Client: The target is arsenate reductase from Bacteroidota: MTITVWHLSTCSTCSRILKELGLSDSNATLKDIKTDPVTKEELESMKANVGSYKALINGRSMQFRTMDKKARDLGEDEAKELLLSHYAFLKRPVIKIDDTYFVGNSKKIVAAAKSKLNHD

The starting nanobody is: EVQLVESGGGLVQAGGSLRLSCAASGFTFIYFEMGWYRQAPGKQRVVVASIFIGRPPEYPDSVKGRFTISRDNAKNTVYLQMNSLKPEDTAVYYCAKPTWAAGAEDHWGQGTQVTVSS

The predicted pose of the binder on its target:
């Protein structure tokens, strides 16, 4: 089982989720998206798995509120530009377990990641 | 095509002030964190101010309280107000559009010289 996590180390929600899933002190690869930025290749892999760049957008970021803009109204090219512009626009954590991605901090996503971890 | 054009540099006496401008084009300006960097002779290029929508500007301790970064999103322009200038501030100042995704290239202006005489 190969586990990679893209997270923000200053984000308390990320830390709580990683602790809940037992990933804080495991063999998982942890990448802080501020200091170890997501590569273009990694972003394309995330998009291919979840189906769109828009689905990767952190729509609750302060930047969106300040711009008075909604993530659901983005085109795919615009969402890609945002994701390449700054780590603040990427949903986190992003948890890759083998070939499956779990994106964001919702209870549903965290529960699904926990179930995957428990099934080998 | 991304373009960044700095202006406003020059020669100033210690204790004086300058205001730098950076005109930006070729990208969706408001989406990007913008920065001012400087490079003194024989030294590495270092950040002196950064600005990102929805966050307070950031400065290293060496310029905090003396330098102020601002942006005008309607004009696609970034400013650097430099007060209480010291000879140590002598450098070429660059406007930058850094990219946070690895493997993408940062974009730089051509720079504007600031010289602070004692």
């Amino acid at each position: 089982m190969t586990i990679t996590v893209w997270h923000l180390s200053t984000c308390s929600t990320c830390s709580r989720i990683l602790k809940e899933l037992g990933l804080s002190d495991s063999n998982a690869t942890l990448k802080d998206i501020k200091t170890d930025p997501v590569t273009k290749e990694e972003l394309e892999s995330m998009k291919a798995n979840v189906g769109s760049y828009k689905a990767l957008i952190n729509g609750r970021s302060m930047q969106f509120r300040t711009m008075d803009k909604k993530a659901r109204d983005l085109g795919e090219d615009e969402a890609k530009e945002l994701l390449l512009s700054h780590y603040a626009f990427l949903k986190r954590p992003v948890i890759k377990i083998d070939d499956t991605y779990f994106v964001g901090n919702s209870k549903k996503i965290v529960a699904a990641a926990k179930s995957k971890l428990n099934h080998d | 095509e991304v373009q960044l054009v700095e202006s406003g540099g020059g020669l100033v006496q210690a204790g004086g002030s300058l205001r730098l401008s950076c005109a930006a084009s070729g990208f969706t300006f408001i989406y990007f964190e913008m920065g001012w960097y400087r490079q003194a002779p024989g030294k590495q290029r270092v950040v002196v101010a950064s600005i990102f929508i929805g966050r307070p500007p950031e400065y290293p301790d060496s310029v905090k309280g003396r330098f102020t970064i601002s942006r005008d999103n309607a004009k696609n322009t970034v400013y650097l107000q430099m007060n209480s200038l010291k000879p140590e501030d002598t450098a070429v100042y660059y406007c930058a559009k850094p990219t946070w995704a690895a493997g993408a290239e940062d974009h730089w202006g051509q720079g504007t010289q600031v010289t602070v005489s004692s």

Consultant: All the structures and binding effects discussed here are computed predictions rather than measurements.

Client: Numbering each chain sequentially, what does Phe52Gln + Gly54Leu in the nanobody do in the first round?

Consultant: It ranks far worse than the start, which remains the parent, meaning the best design so far. In CDR2, Phe52 rests against target Gln63, His86, Ala88 and Phe89, while binder Gly54 only grazes target Met62, Gln63 and Thr66. The variant has no reliable bound model. Losing the aromatic ring or crowding the neighboring helix with leucine could be responsible, but the pair cannot separate these explanations.

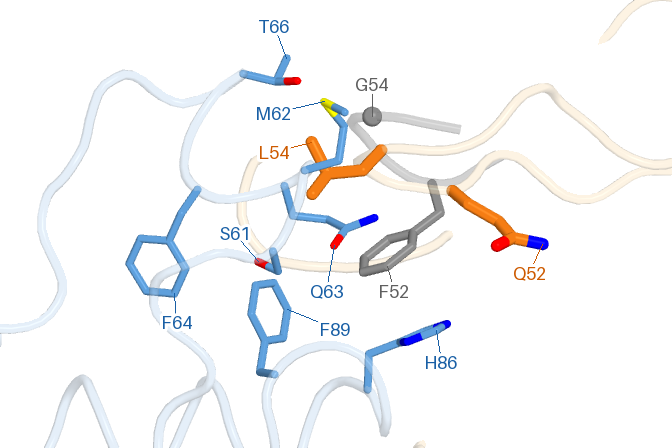
Phe52Gln + Gly54Leu is laid onto the parent's pose, with old side chains gray, new ones orange and target residues, including Gln63, Thr66, His86 and Phe89, blue. Throughout, dashed lines are the polar contacts of just the one model drawn; the text follows the consensus of the predictions, so the two can differ.

Client: What about Ala102His in CDR3?

Consultant: Predicted binding is essentially unchanged, so the parent stays. Like alanine, histidine contacts target Pro37 and Thr39 and forms a backbone hydrogen bond with target Val38. It adds a backbone bond to target Lys40 without evident benefit. This position seems to work largely through its main chain, leaving room for a bigger side chain.

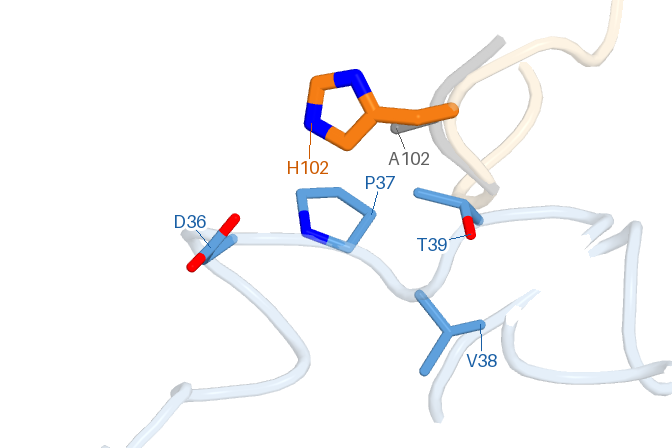
Ala102His is shown beside target Asp36, Pro37, Val38 and Thr39.

Client: How does Arg55Thr + Trp100Leu fare?

Consultant: The pair is predicted to be severely damaging and is dropped. In the parent, Arg55 in CDR2 hydrogen-bonds to target Tyr87, while Trp100 in CDR3 lies across target Ser85, His86 and Tyr87 and hydrogen-bonds to that histidine. The variant cannot be placed with confidence. Both replacements are smaller and may fall short of these partners, though this round cannot apportion the loss.

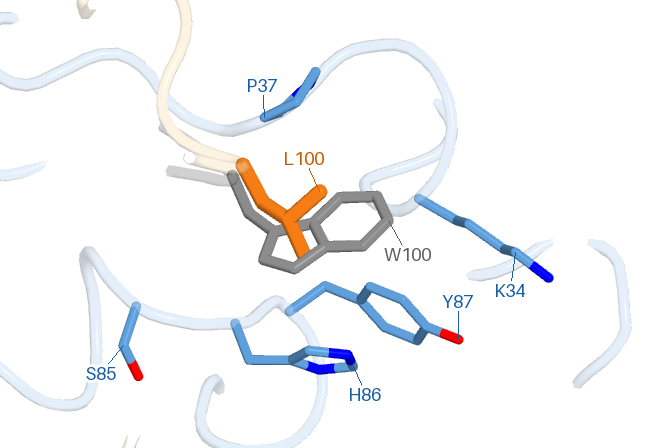
Trp100Leu is shown with target Lys34, Pro37, Ser85, His86 and Tyr87.

Client: And Pro98Val in CDR3?

Consultant: It ranks better and becomes the parent. Either residue only brushes target Ser85, so the differences lie elsewhere. Binder Trp100 gains backbone hydrogen bonds to target Leu84 and Ser85, and binder Ala101 also bonds to the backbone of that leucine, although binder Glu33 loses contact with target His86. Proline restricts the main chain, so replacing it may let the loop settle against the end of this target helix.

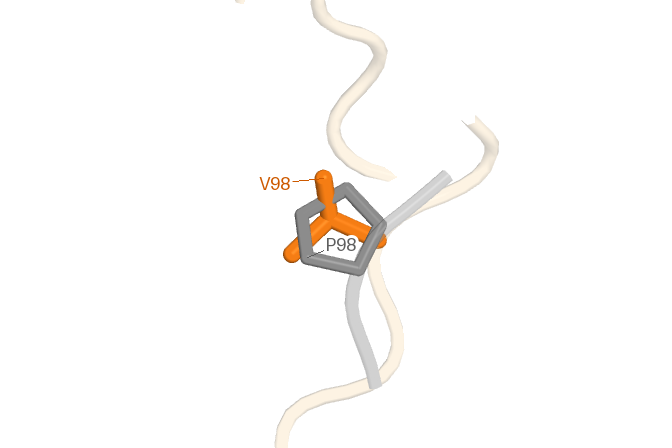
Pro98Val is shown with no target residue close enough to be drawn.

Client: With Val98 in place, what does Trp100Phe do?

Consultant: Predicted affinity falls, and tryptophan stays. In this parent it touches target Pro37, His86 and Tyr87. Phenylalanine keeps the latter two but loses the proline and the backbone bonds to target Leu84 and Ser85. Binder Thr28 and Ala101 also lose backbone bonds, while binder Glu33 regains its bond to target His86. The smaller ring probably seats the loop less securely.

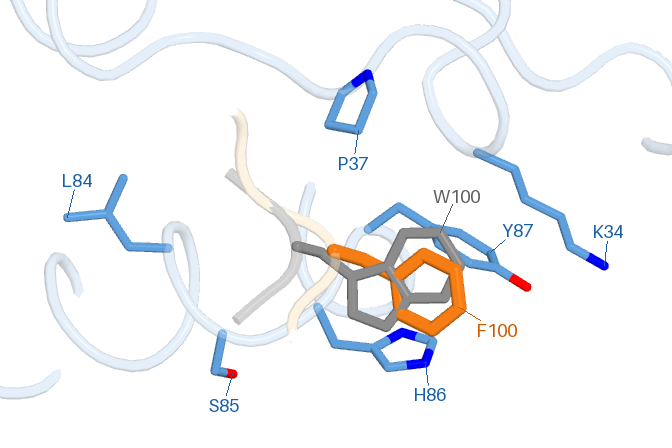
Trp100Phe is shown among target residues including Pro37, Leu84, His86 and Tyr87.

Client: What happens next door with Ala101Gly?

Consultant: That ranks lower and is not kept. Alanine nestles against target Leu84 and bonds to its backbone, whereas glycine merely skims the area. Binder Trp100 and Ala102 lose their backbone bonds to target Leu84 and Val38, respectively, and new contacts elsewhere do not compensate. The methyl group may both supply packing and limit the loop's flexibility.

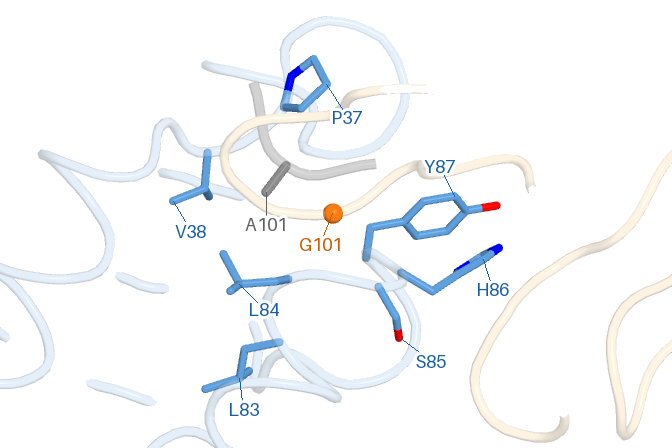
Ala101Gly is shown near target Pro37, Val38 and Leu83 through Tyr87.

Client: What does Trp100Leu do alone?

Consultant: Predicted binding is sharply reduced, so the parent stands. No dependable bound arrangement emerges to replace tryptophan's contacts with target Pro37, His86 and Tyr87. Leucine is therefore enough for a large loss here, without any change to binder Arg55. Since phenylalanine costs less, a flat aromatic surface appears to matter beyond hydrophobicity alone.

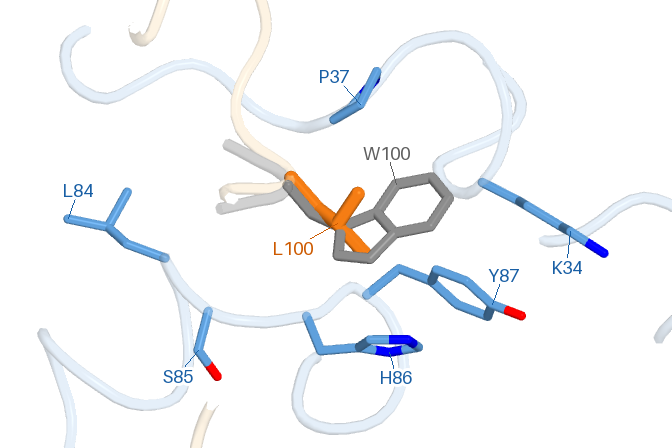
Trp100Leu is shown with target Lys34, Pro37 and Leu84 through Tyr87.

Client: How does the round with Arg55Glu + Ala102Arg turn out?

Consultant: Predicted affinity rises, and both substitutions enter the parent. Binder position 55 exchanges a hydrogen bond to target Tyr87 for one to target Gln63, whose amide can donate to a carboxylate. Binder Arg102 keeps the backbone bonds to target Val38 and Lys40 and the contact with target Thr39, and adds contact with target Pro37. Either substitution, or both, could account for the gain.

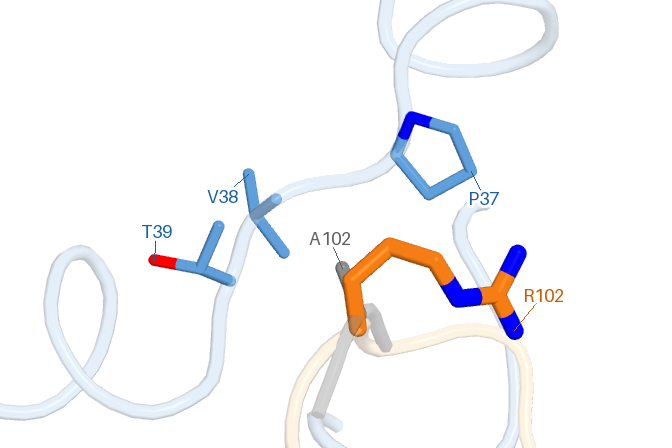
Ala102Arg is shown beside target Pro37, Val38 and Thr39.

Client: What about Phe52His?

Consultant: It ranks far lower and is discarded. Of phenylalanine's partners, target Gln63, His86, Ala88 and Phe89, histidine retains only His86. Neighboring binder Ile53 also loses its backbone bond to target Gln63. A smaller, more polar ring seems poorly suited to this partly hydrophobic patch, consistent with the earlier pair containing Phe52Gln.

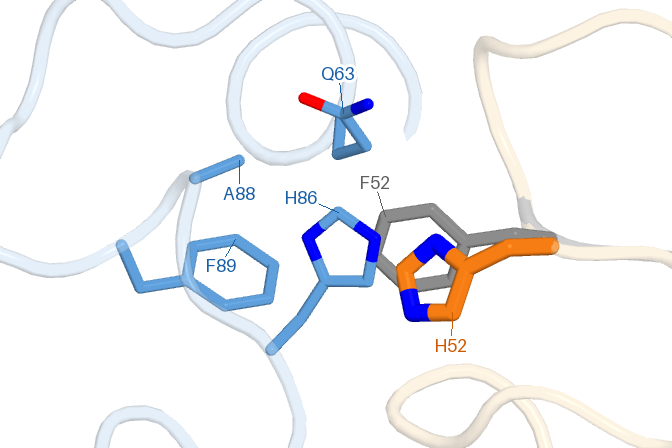
Phe52His is shown with target Gln63, His86, Ala88 and Phe89.

Client: And Trp100Val?

Consultant: This is predicted to be highly damaging, so tryptophan is retained. In the current parent it spans target Lys34, Pro37, Ser85, His86 and Tyr87, while the valine variant yields no trustworthy model of the complex. A short, branched side chain presumably cannot bridge those separate stretches of the target.

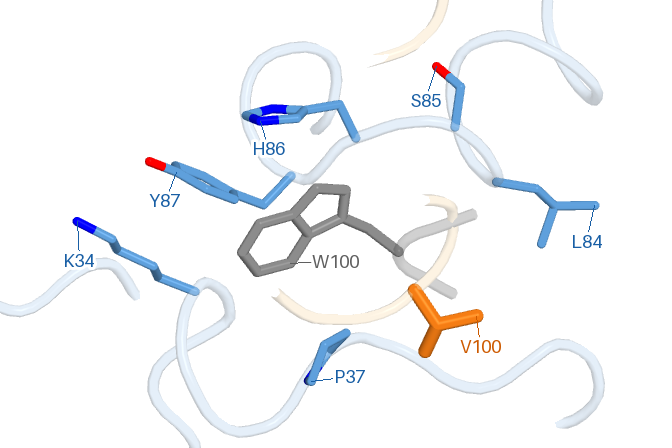
Trp100Val is shown against target Lys34, Pro37 and Leu84 through Tyr87.

Client: In CDR2, what does Ile53Tyr do?

Consultant: Predicted affinity falls steeply, and the parent is unchanged. Isoleucine fits against target Gln63 and Thr66 on a helix, with a backbone hydrogen bond to that glutamine. Tyrosine may be too bulky for the spot, but the variant's placement is too uncertain to show new contacts.

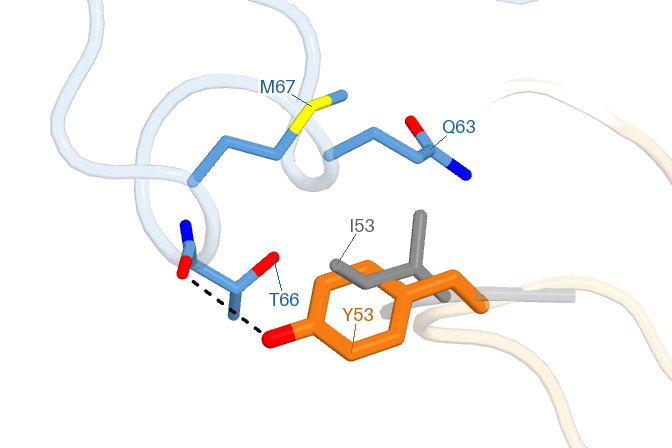
Ile53Tyr is shown beside target Gln63, Thr66 and Met67.

Client: How does Ile53Gln compare with the parent?

Consultant: It ranks far worse and is set aside. Glutamine makes only glancing contact with target Gln63, Thr66 and Met67, and isoleucine's backbone bond is gone. Binder Phe52 also loses contact with target Ala88. A flexible polar chain apparently cannot replace the compact hydrophobic one that helps position this loop.

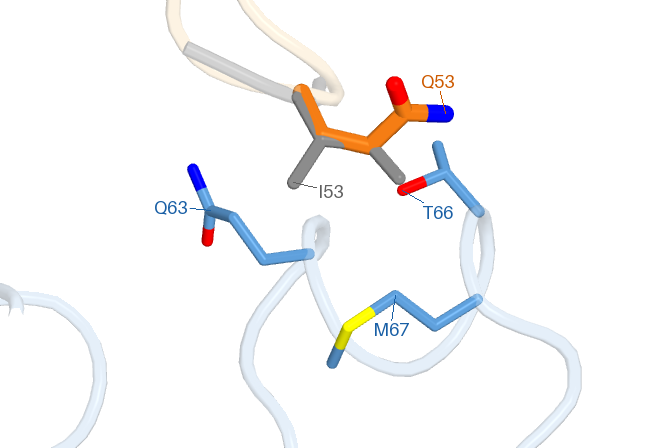
Ile53Gln is shown with target Gln63, Thr66 and Met67.

Client: And Ile53His?

Consultant: Predicted binding is greatly reduced, so isoleucine stays. Histidine touches target Thr66 and hydrogen-bonds to it, but gives up both the packing and the backbone bond with target Gln63. Binder Phe52 again loses target Ala88. Together, the replacements suggest that isoleucine's shape and nonpolar character matter more than an added polar bond.

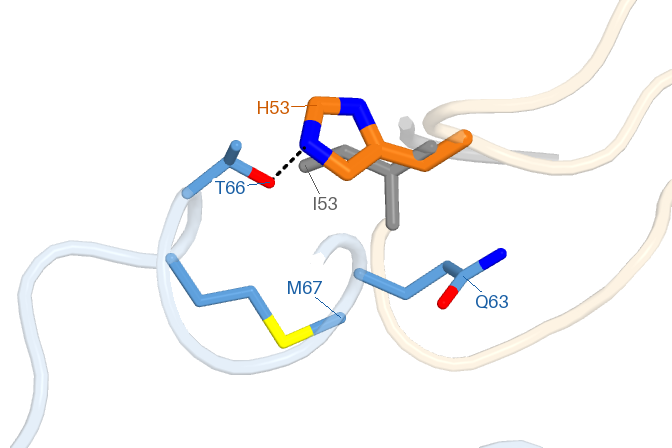
Ile53His is shown near target Gln63, Thr66 and Met67.

Client: What does Tyr31Phe do in CDR1?

Consultant: It is predicted to be advantageous and is carried forward. Removing the hydroxyl removes a hydrogen bond to target Glu78, but the ring still lies against target Met67, Glu81 and Leu82, and the backbone bond to target Ser85 persists. The ring now also meets target Lys69, and binder Ile53 reaches target Met67. The hydroxyl's bond may not have repaid the cost of shedding water.

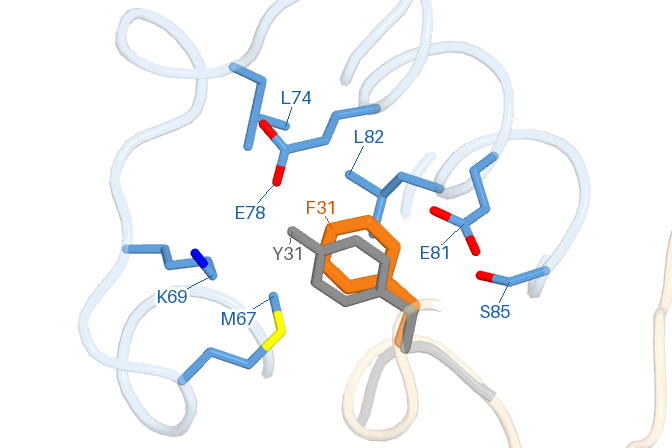
Tyr31Phe is shown among target residues including Met67, Lys69, Glu78, Glu81 and Leu82.

Client: What about Gly103Ala in CDR3?

Consultant: That ranks much lower, and glycine is kept. Both residues scarcely reach target Lys40, so direct contacts do not explain the drop. Nearby, binder Thr99 loses its packing against target Leu84, and binder Trp100 loses its backbone bond to the same residue. Glycine may permit a loop shape that alanine disfavors.

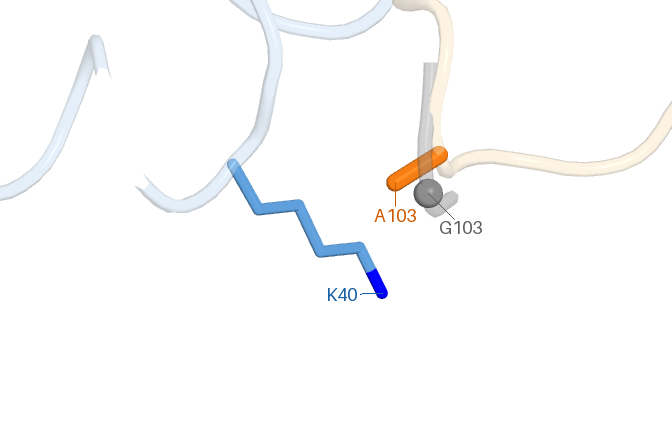
Gly103Ala is shown beside target Lys40.

Client: How does Ala104Ile fare?

Consultant: Predicted binding is improved, making this the new parent. Alanine touches target Lys40, whereas isoleucine leans on target Leu84, a hydrophobic pairing that plausibly helps. Binder Arg102 gains a hydrogen bond to the backbone of target Thr35 and loses its backbone bond to target Lys40. The same Leu84 contacts lost in the previous round disappear here too, so their loss alone does not determine the outcome.

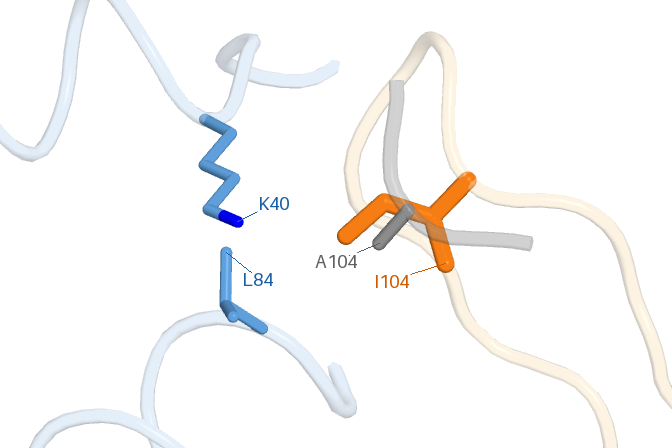
Ala104Ile is shown with target Lys40 and Leu84.

Client: Which design ranks highest overall?

Consultant: The one carrying Tyr31Phe + Arg55Glu + Pro98Val + Ala102Arg + Ala104Ile ranks far better than the start, and its interface is confidently predicted. Its sequence is: EVQLVESGGGLVQAGGSLRLSCAASGFTFIFFEMGWYRQAPGKQRVVVASIFIGEPPEYPDSVKGRFTISRDNAKNTVYLQMNSLKPEDTAVYYCAKVTWARGIEDHWGQGTQVTVSS

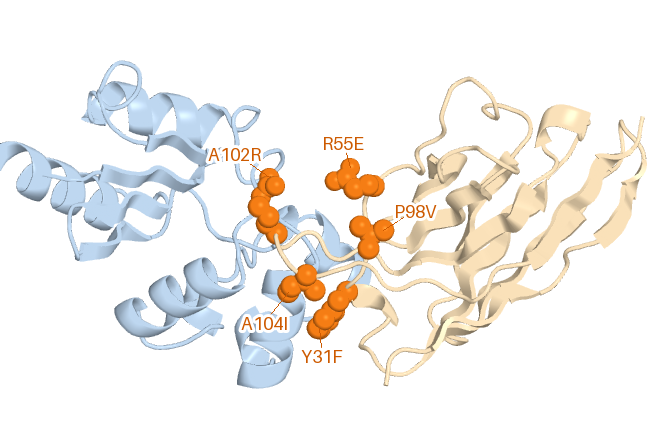
The whole final complex is shown with the target pale blue, the binder pale orange and side chains that differ from the start as orange spheres.

Client: What does this target want from a binder?

Consultant: The predictions favor aromatic and hydrophobic anchors around target Leu84 through Phe89 and the helix bearing target Gln63 and Met67. On the binder, that means a broad tryptophan ring at 100, phenylalanine at 52 and 31, and branched isoleucine at 53 and 104. They also favor a CDR3 able to make backbone hydrogen bonds, with valine rather than proline at 98, alanine at 101 and glycine at 103.

Polar contacts complete the modelled interface: binder Thr28 bonds to target Glu81, binder Glu55 bonds to target Gln63, and binder Arg102 forms a salt bridge with target Asp36, though their individual contributions are unresolved. Binder position 102 appears to accept varied side chains. The predictions argue against shrinking Trp100, especially to an aliphatic residue, making 52 or 53 more polar, putting a ring at 53, or interchanging alanine and glycine at 101 or 103.